Side-chain choices for a nanobody against a fission yeast thioredoxin domain

A surface that mixes acidic side chains with hydrophobic ones poses a chemical problem: a binder has to cover the nonpolar parts without stripping water from the carboxylates and leaving them unpartnered. The thioredoxin domain of the uncharacterized Schizosaccharomyces pombe protein C3D6.13c presents such a surface, spread over strands, a loop and a helix. Nothing here was measured in a binding experiment; structures and outcomes alike come from a predictive model.

The target sequence is: MRISWVVAFITMVQTLVSGVPLTDNDLESEVSKGTWFIKYYLPSCGACKRLGPMWDNMVEKAKEQVEGSNFHFGEVDCSKELSSCANIRAVPTLYLYQNGEIVEEVPFGASTSEASLLDFVETHLN

The starting nanobody (VHH) is: QVQLQESGGGLVQPGGSLRLSCAASGFTFGKKYMYWVRQAPEKGLEWVSTISANGNTGYYKDSVKGRFTVSRDNAKNTLYLQMNSLKPEDAAQYYCATFNFRNPDSHYRGQGTQVTVSS

Residues are numbered sequentially along each chain, not by an antibody scheme. On the target, a strand from I102 to V106 carries the acidic E104 and E105, a loop runs from P107 to T112, and a helix presents S116, D119, F120, E122, T123 and H124. The nanobody's CDR1 loop reaches both strand and helix, CDR2 meets the helix and loop, and CDR3 lies mainly along the strand. Each variant is made from the running best and compared with it, beginning with the starting design. All mutations are in the binder.

The first variant combines Y33F and S106N. In CDR1, Y33 rests against the target's E104, V106, P107 and F120, and its backbone hydrogen-bonds to E104, while S106 in CDR3 has no steady partner. The variant ranks far lower, and the model cannot place it on the target with confidence. Loss of the tyrosine hydroxyl is a plausible cause, given its central position, but S106N may contribute.

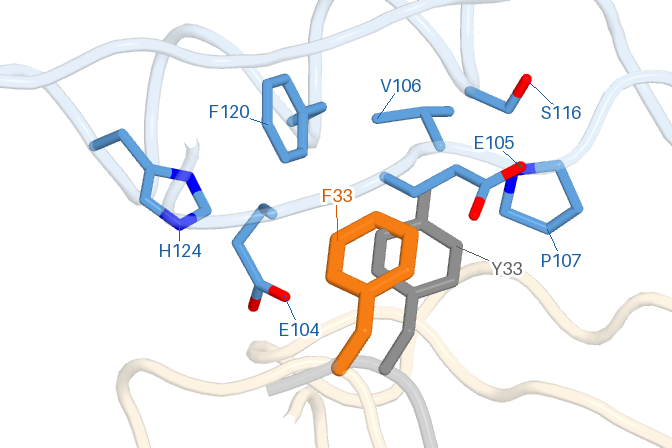
Y33F is shown near target E104, V106, P107 and F120, with the old side chain in gray, the new one in orange and the target's residues in blue. Only one of the repeated predictions is pictured each time, with dashes for its possible hydrogen bonds; the text follows the consensus of the predictions, so the two can differ.

N54R changes a CDR2 asparagine that hydrogen-bonds to D119 on the target helix. By the model, this variant is more likely to bind, and it becomes the running best. The arginine forms salt bridges with target D119 and E122, lies against E122 and hydrogen-bonds to T123. Its length and positive charge probably suit these acids, which sit about a helical turn apart on the same face.

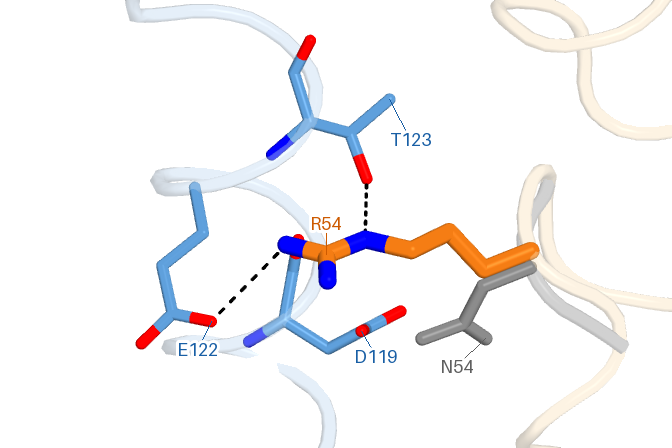
N54R is shown with target D119, E122 and T123.

T50F puts an aromatic ring at a CDR2 position where threonine only grazes target P107. The mutation is predicted to be very harmful. No reliable pose emerges, so any explanation is tentative, but the ring may be too large for the space. A residue with little contact does not necessarily have room to grow.

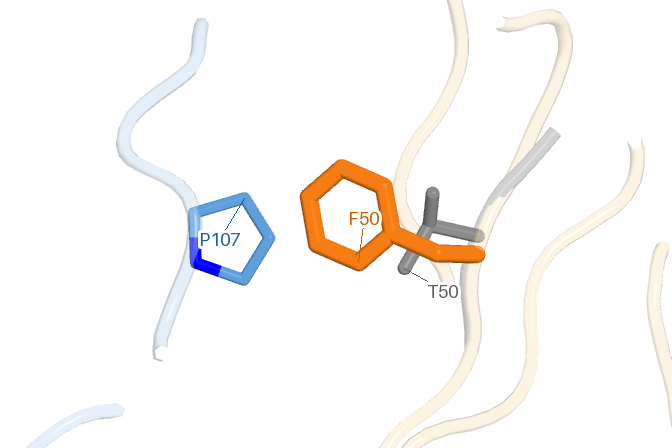
T50F is shown beside target P107.

Y33W enlarges the CDR1 ring that sits against target E104, V106, P107 and F120. The model finds this variant far less likely to bind and settles on no convincing arrangement of the complex. Tryptophan is still aromatic, but its broader, fused rings may not fit where tyrosine does.

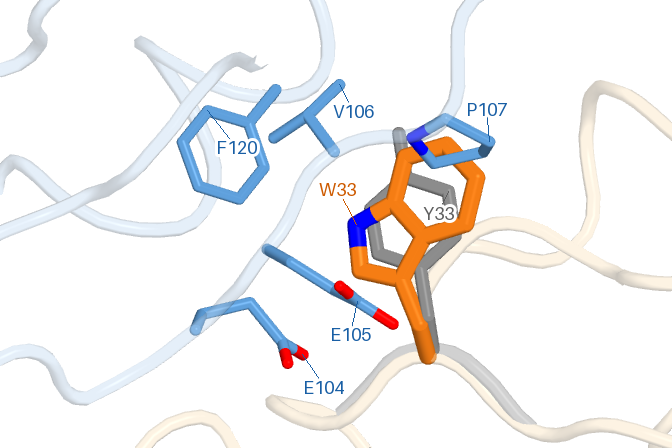
Y33W is overlaid on the earlier design's pose, near target E104, V106, P107 and F120.

N56R and D105G come together. The binder's N56, in CDR2, touches and hydrogen-bonds to target D119, and its D105, in CDR3, forms a salt bridge with target R89. The pair ranks far higher, and both mutations join N54R in the running best. R56 now makes a salt bridge with D119, while G105 hydrogen-bonds to R89 through its backbone.

The packing also shifts: binder K31, F99 and P104 gain contact with target H124, Y95 and I102, respectively, while binder Y33 stops resting on E104 and Y59 leaves P107. More positive charge by the acidic helix could explain the gain, as could a more flexible CDR3 with one less acid. Neither mutation is tested alone, so the credit cannot be divided.

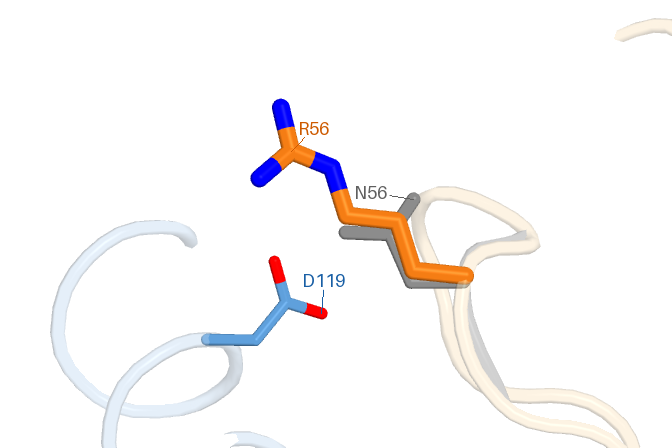
N56R is shown with target D119.

Y59F and G105K alter a CDR2 tyrosine that lies against target S111 and the glycine whose backbone bonds to target R89. Together they are predicted to be harmful, and neither is kept. F59 contacts the target's P107, G109 and S111, and K105 meets its N87. Binder Y33 regains its packing with E104, but binder Y35 and H107 lose their hydrogen bonds to target E105. Leaving that acid without these partners may cost more than the added packing returns.

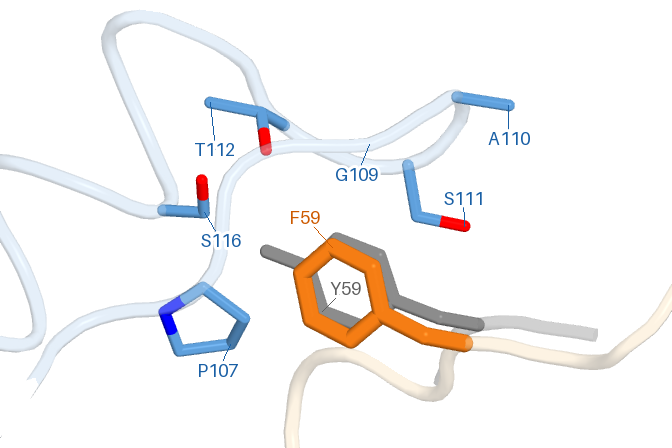
Y59F is shown along the target loop, including P107, G109, S111 and T112.

The next variant pairs G30H with G105Y. G30 in CDR1 just brushes target T123, and G105 has its backbone bond to target R89. This combination ranks lower than the running best. H30 remains at the fringe of T123, while Y105 leans on target N87 and R89 without the hydrogen bond, and binder Y59 picks up P107. A bulky residue at 105 may disfavor a backbone shape open to glycine, although an effect of the histidine cannot be excluded.

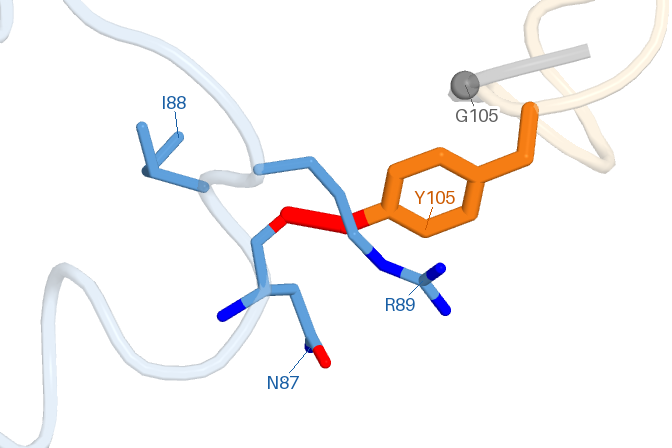
G105Y is shown with target N87, I88 and R89.

A53G removes a CDR2 methyl group from a residue in marginal contact with target T123. The change is predicted to be harmless but brings no clear gain, so alanine stays. G53 has no consistent contact, while binder K31 and R54 settle against T123. The methyl group seems to contribute little.

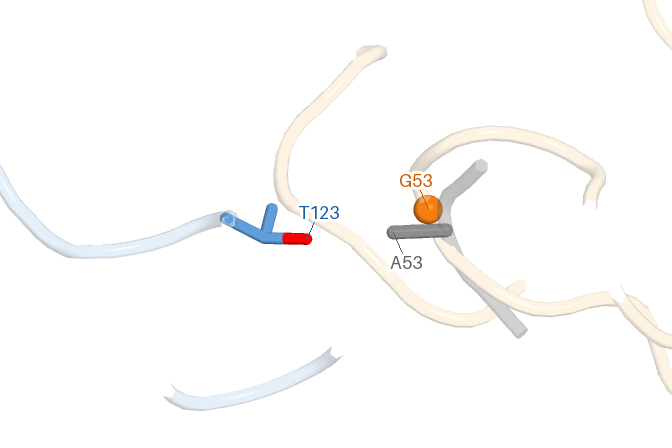
A53G is shown near target T123.

Y33R and G105N replace the ring that covers target V106, P107 and F120 and the glycine that bonds to target R89. Binding is far less likely, by the model, which gives no dependable pose. Placing a charge against a hydrophobic patch is a reasonable suspect, but this variant cannot separate that from the loss of glycine.

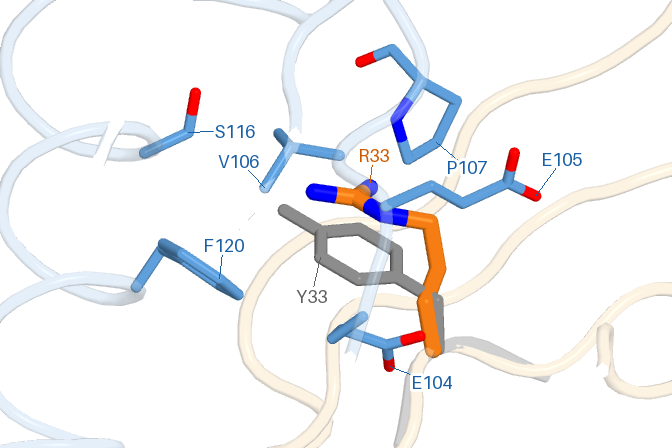
Y33R is overlaid on the earlier design's pose, among target residues including V106, P107 and F120.

Y33L and F101H change that same tyrosine over V106, P107 and F120, along with a CDR3 phenylalanine that touches target V103. The variant ranks far lower. Yet L33 keeps the backbone bond and contacts target E104, V106, P107 and F120, and H101 still touches V103. Among other shifts, binder Y35 moves its hydrogen bond from the side chain of target E105 to the backbone, and binder K31 and F99 lose their packing with H124 and Y95. The contacts do not readily explain so large a drop; touching the same residues may not mean fitting them equally well.

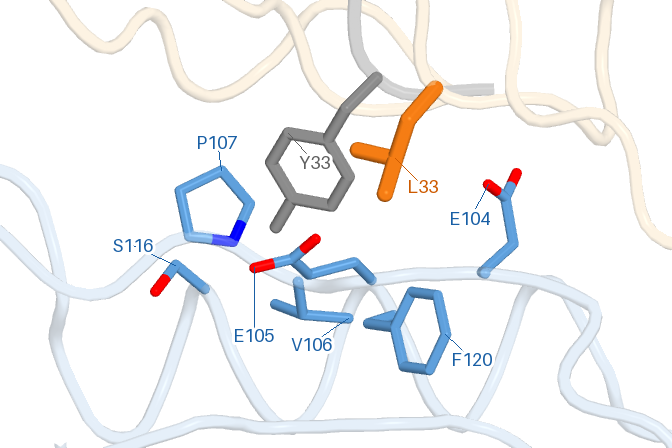
Y33L is shown with target residues including E104, V106, P107 and F120.

Y33I, on its own, swaps the ring over target V106, P107 and F120 for a branched aliphatic side chain. It is predicted to be very harmful, and the binder's placement becomes uncertain. Hydrophobicity alone is apparently insufficient. Taken with the phenylalanine, tryptophan, arginine and leucine variants, this suggests a preference for tyrosine's particular shape and perhaps its hydroxyl, although no hydrogen bond from that group is seen.

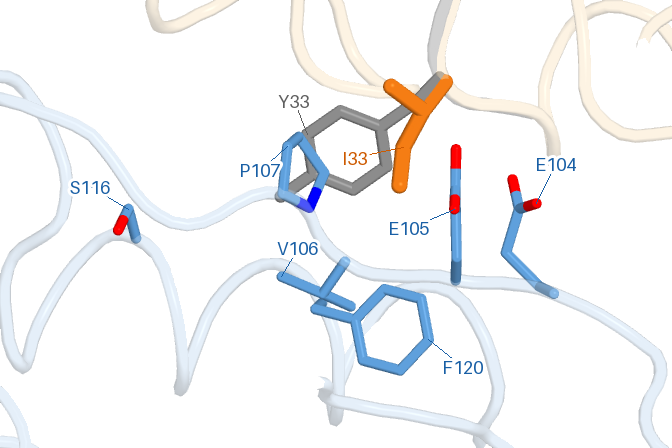
Y33I is overlaid on the earlier design's pose, near target E104, V106, P107 and F120.

G58T adds a side chain to a CDR2 glycine whose backbone hydrogen-bonds to target S111. The variant ranks higher and becomes the running best. T58 makes the same backbone bond, and the only added contact is between binder K31 and target T123. The contacts offer little explanation, though threonine may restrict the backbone to a shape that suits S111.

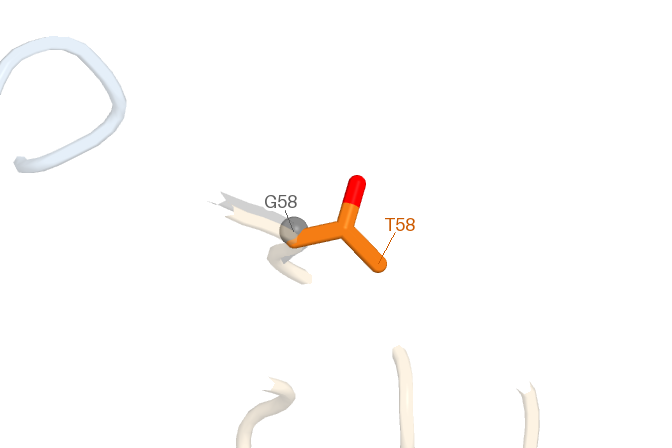
G58T is shown with no target residue close enough to be drawn.

F99V shrinks a CDR3 residue that spreads across target Y95 and the strand from I102 to E105. The model makes this variant less likely to bind. V99 has no lasting contact with the target, and the losses elsewhere include the bond from binder Y35 to E105. Binder Y33, Y59 and F101 gain some packing, evidently too little to compensate. Valine is probably too short to reach the strand.

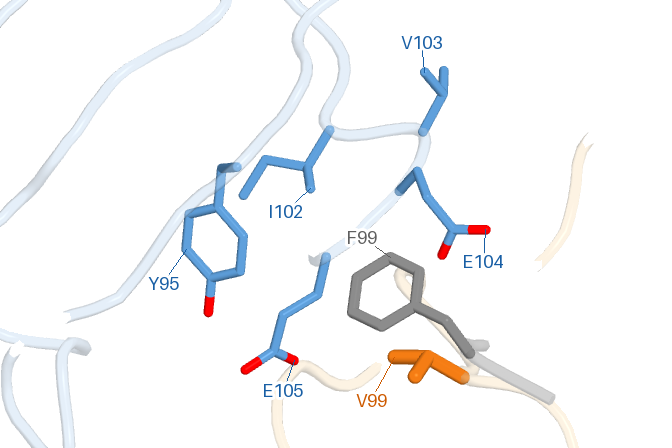
F99V is shown with target Y95 and I102 through E105.

K31R exchanges one positive residue for another in CDR1, where lysine lies against target T123 and H124 and bonds to H124 through its backbone. The ranking is essentially unchanged, and lysine is retained. R31 keeps the interactions with H124 but not the contact with T123. The tolerance makes sense if charge and backbone position matter more here than the exact side chain.

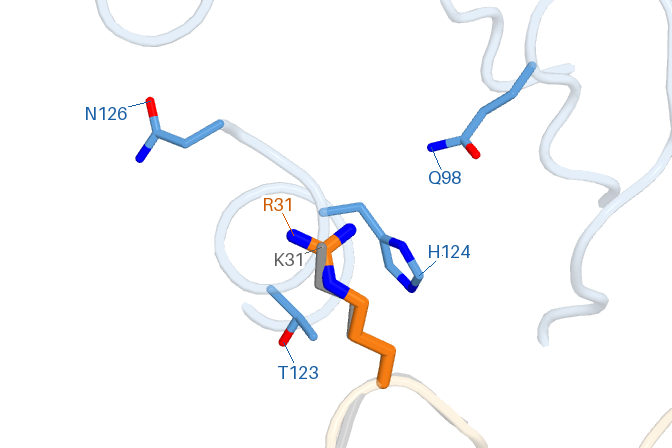
K31R is shown with target Q98, T123, H124 and N126.

Y35F deletes the CDR1 hydroxyl that hydrogen-bonds to target E105. This mutation is predicted to be harmful. F35 rests on target P107 and binder Y33 gains packing with E104, but the bond to E105 is gone, as is the one from binder H107. Because only the hydroxyl is removed, this is fairly direct support for the idea that E105 needs a hydrogen-bond donor.

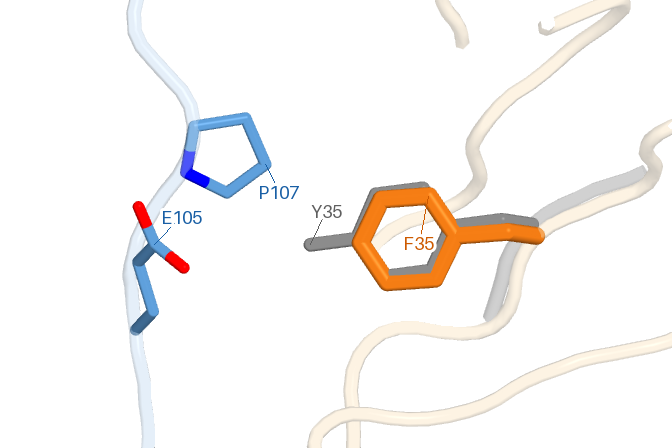
Y35F is shown with target E105 and P107.

G30Y and Y35E alter the glycine at the edge of target T123 and the tyrosine that donates to target E105. The result ranks far below the running best. Y30 hardly reaches T123, and E35 only skims target P107. Binder Y33 and Y59 pick up target A110, but T57 loses S111 and S116, and T58 loses its bond to S111. Repulsion between the new glutamate and E105 may shift the binder, though G30Y could share the blame.

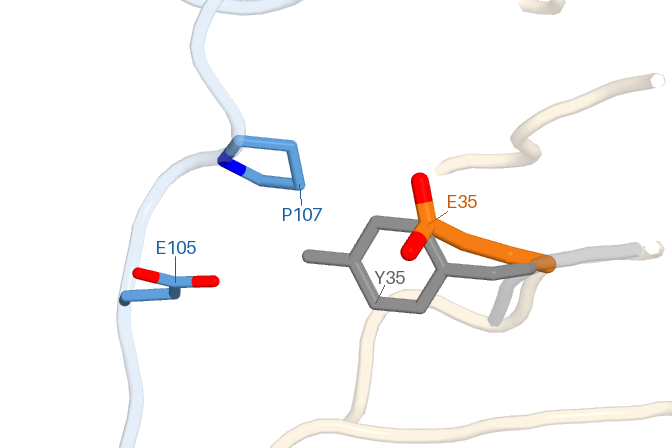
Y35E is shown with target E105 and P107.

T57V and Y59K both fall in CDR2. T57 sits against target S111 and S116, while Y59 lies on G109 and S111 and hydrogen-bonds to T112. By the model, the variant is far less likely to bind. V57 keeps only S116, K59 makes just glancing contact with the target loop, and binder T58 loses its backbone bond to S111. The threonine and tyrosine may together hold CDR2 against this loop, but their separate roles are unresolved.

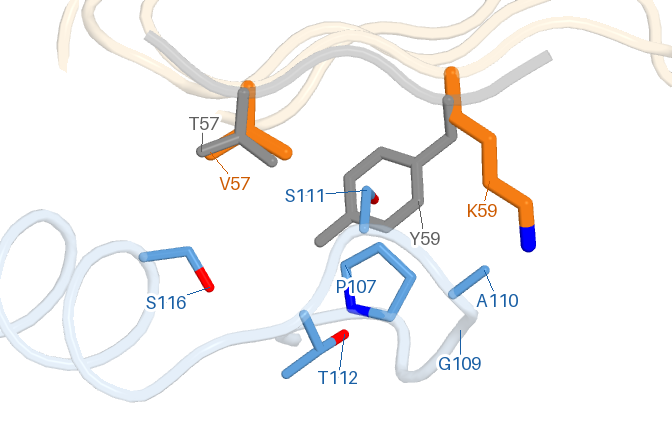
Y59K and T57V are shown with target P107, G109 through T112, and S116.

The best design overall carries N54R, N56R, G58T and D105G. It ranks far higher than the start, and its interface is predicted with confidence.

Its sequence is: QVQLQESGGGLVQPGGSLRLSCAASGFTFGKKYMYWVRQAPEKGLEWVSTISARGRTTYYKDSVKGRFTVSRDNAKNTLYLQMNSLKPEDAAQYYCATFNFRNPGSHYRGQGTQVTVSS

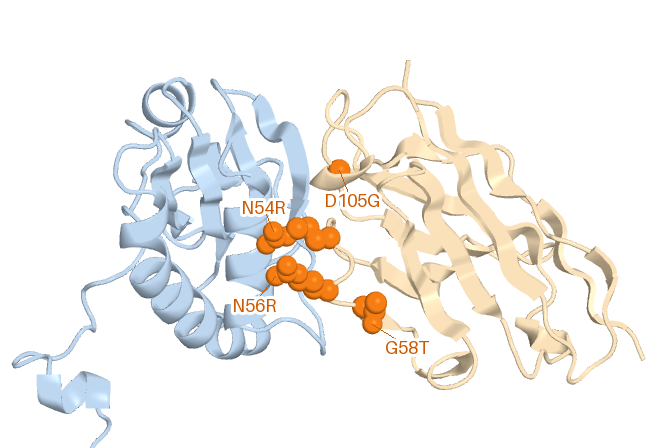
The whole final complex is shown with the target in pale blue, the binder in pale orange and the side chains that differ from the start as orange spheres.

Against this target, the predictions favor long, positive side chains facing the acidic helix: binder R54 by target D119 and E122, and probably R56 by D119. They favor tyrosine at binder position 33 over target V106, P107 and F120, a tyrosine hydroxyl at 35 for target E105, and a large hydrophobic residue such as phenylalanine at 99 along the strand. Beside the target loop, they favor binder T58, with T57 and Y59 retained around it. Glycine is the best-supported choice at binder position 105, though it is only tested alongside other changes. Position 31 accepts lysine or arginine, and 53 accepts alanine or glycine.

The predictions disfavor every tested replacement of binder Y33, a bulky ring at 50, a short side chain at 99 and changes that leave target E105 without its donors. Extra packing elsewhere is not expected to make up for losing these well-matched interactions.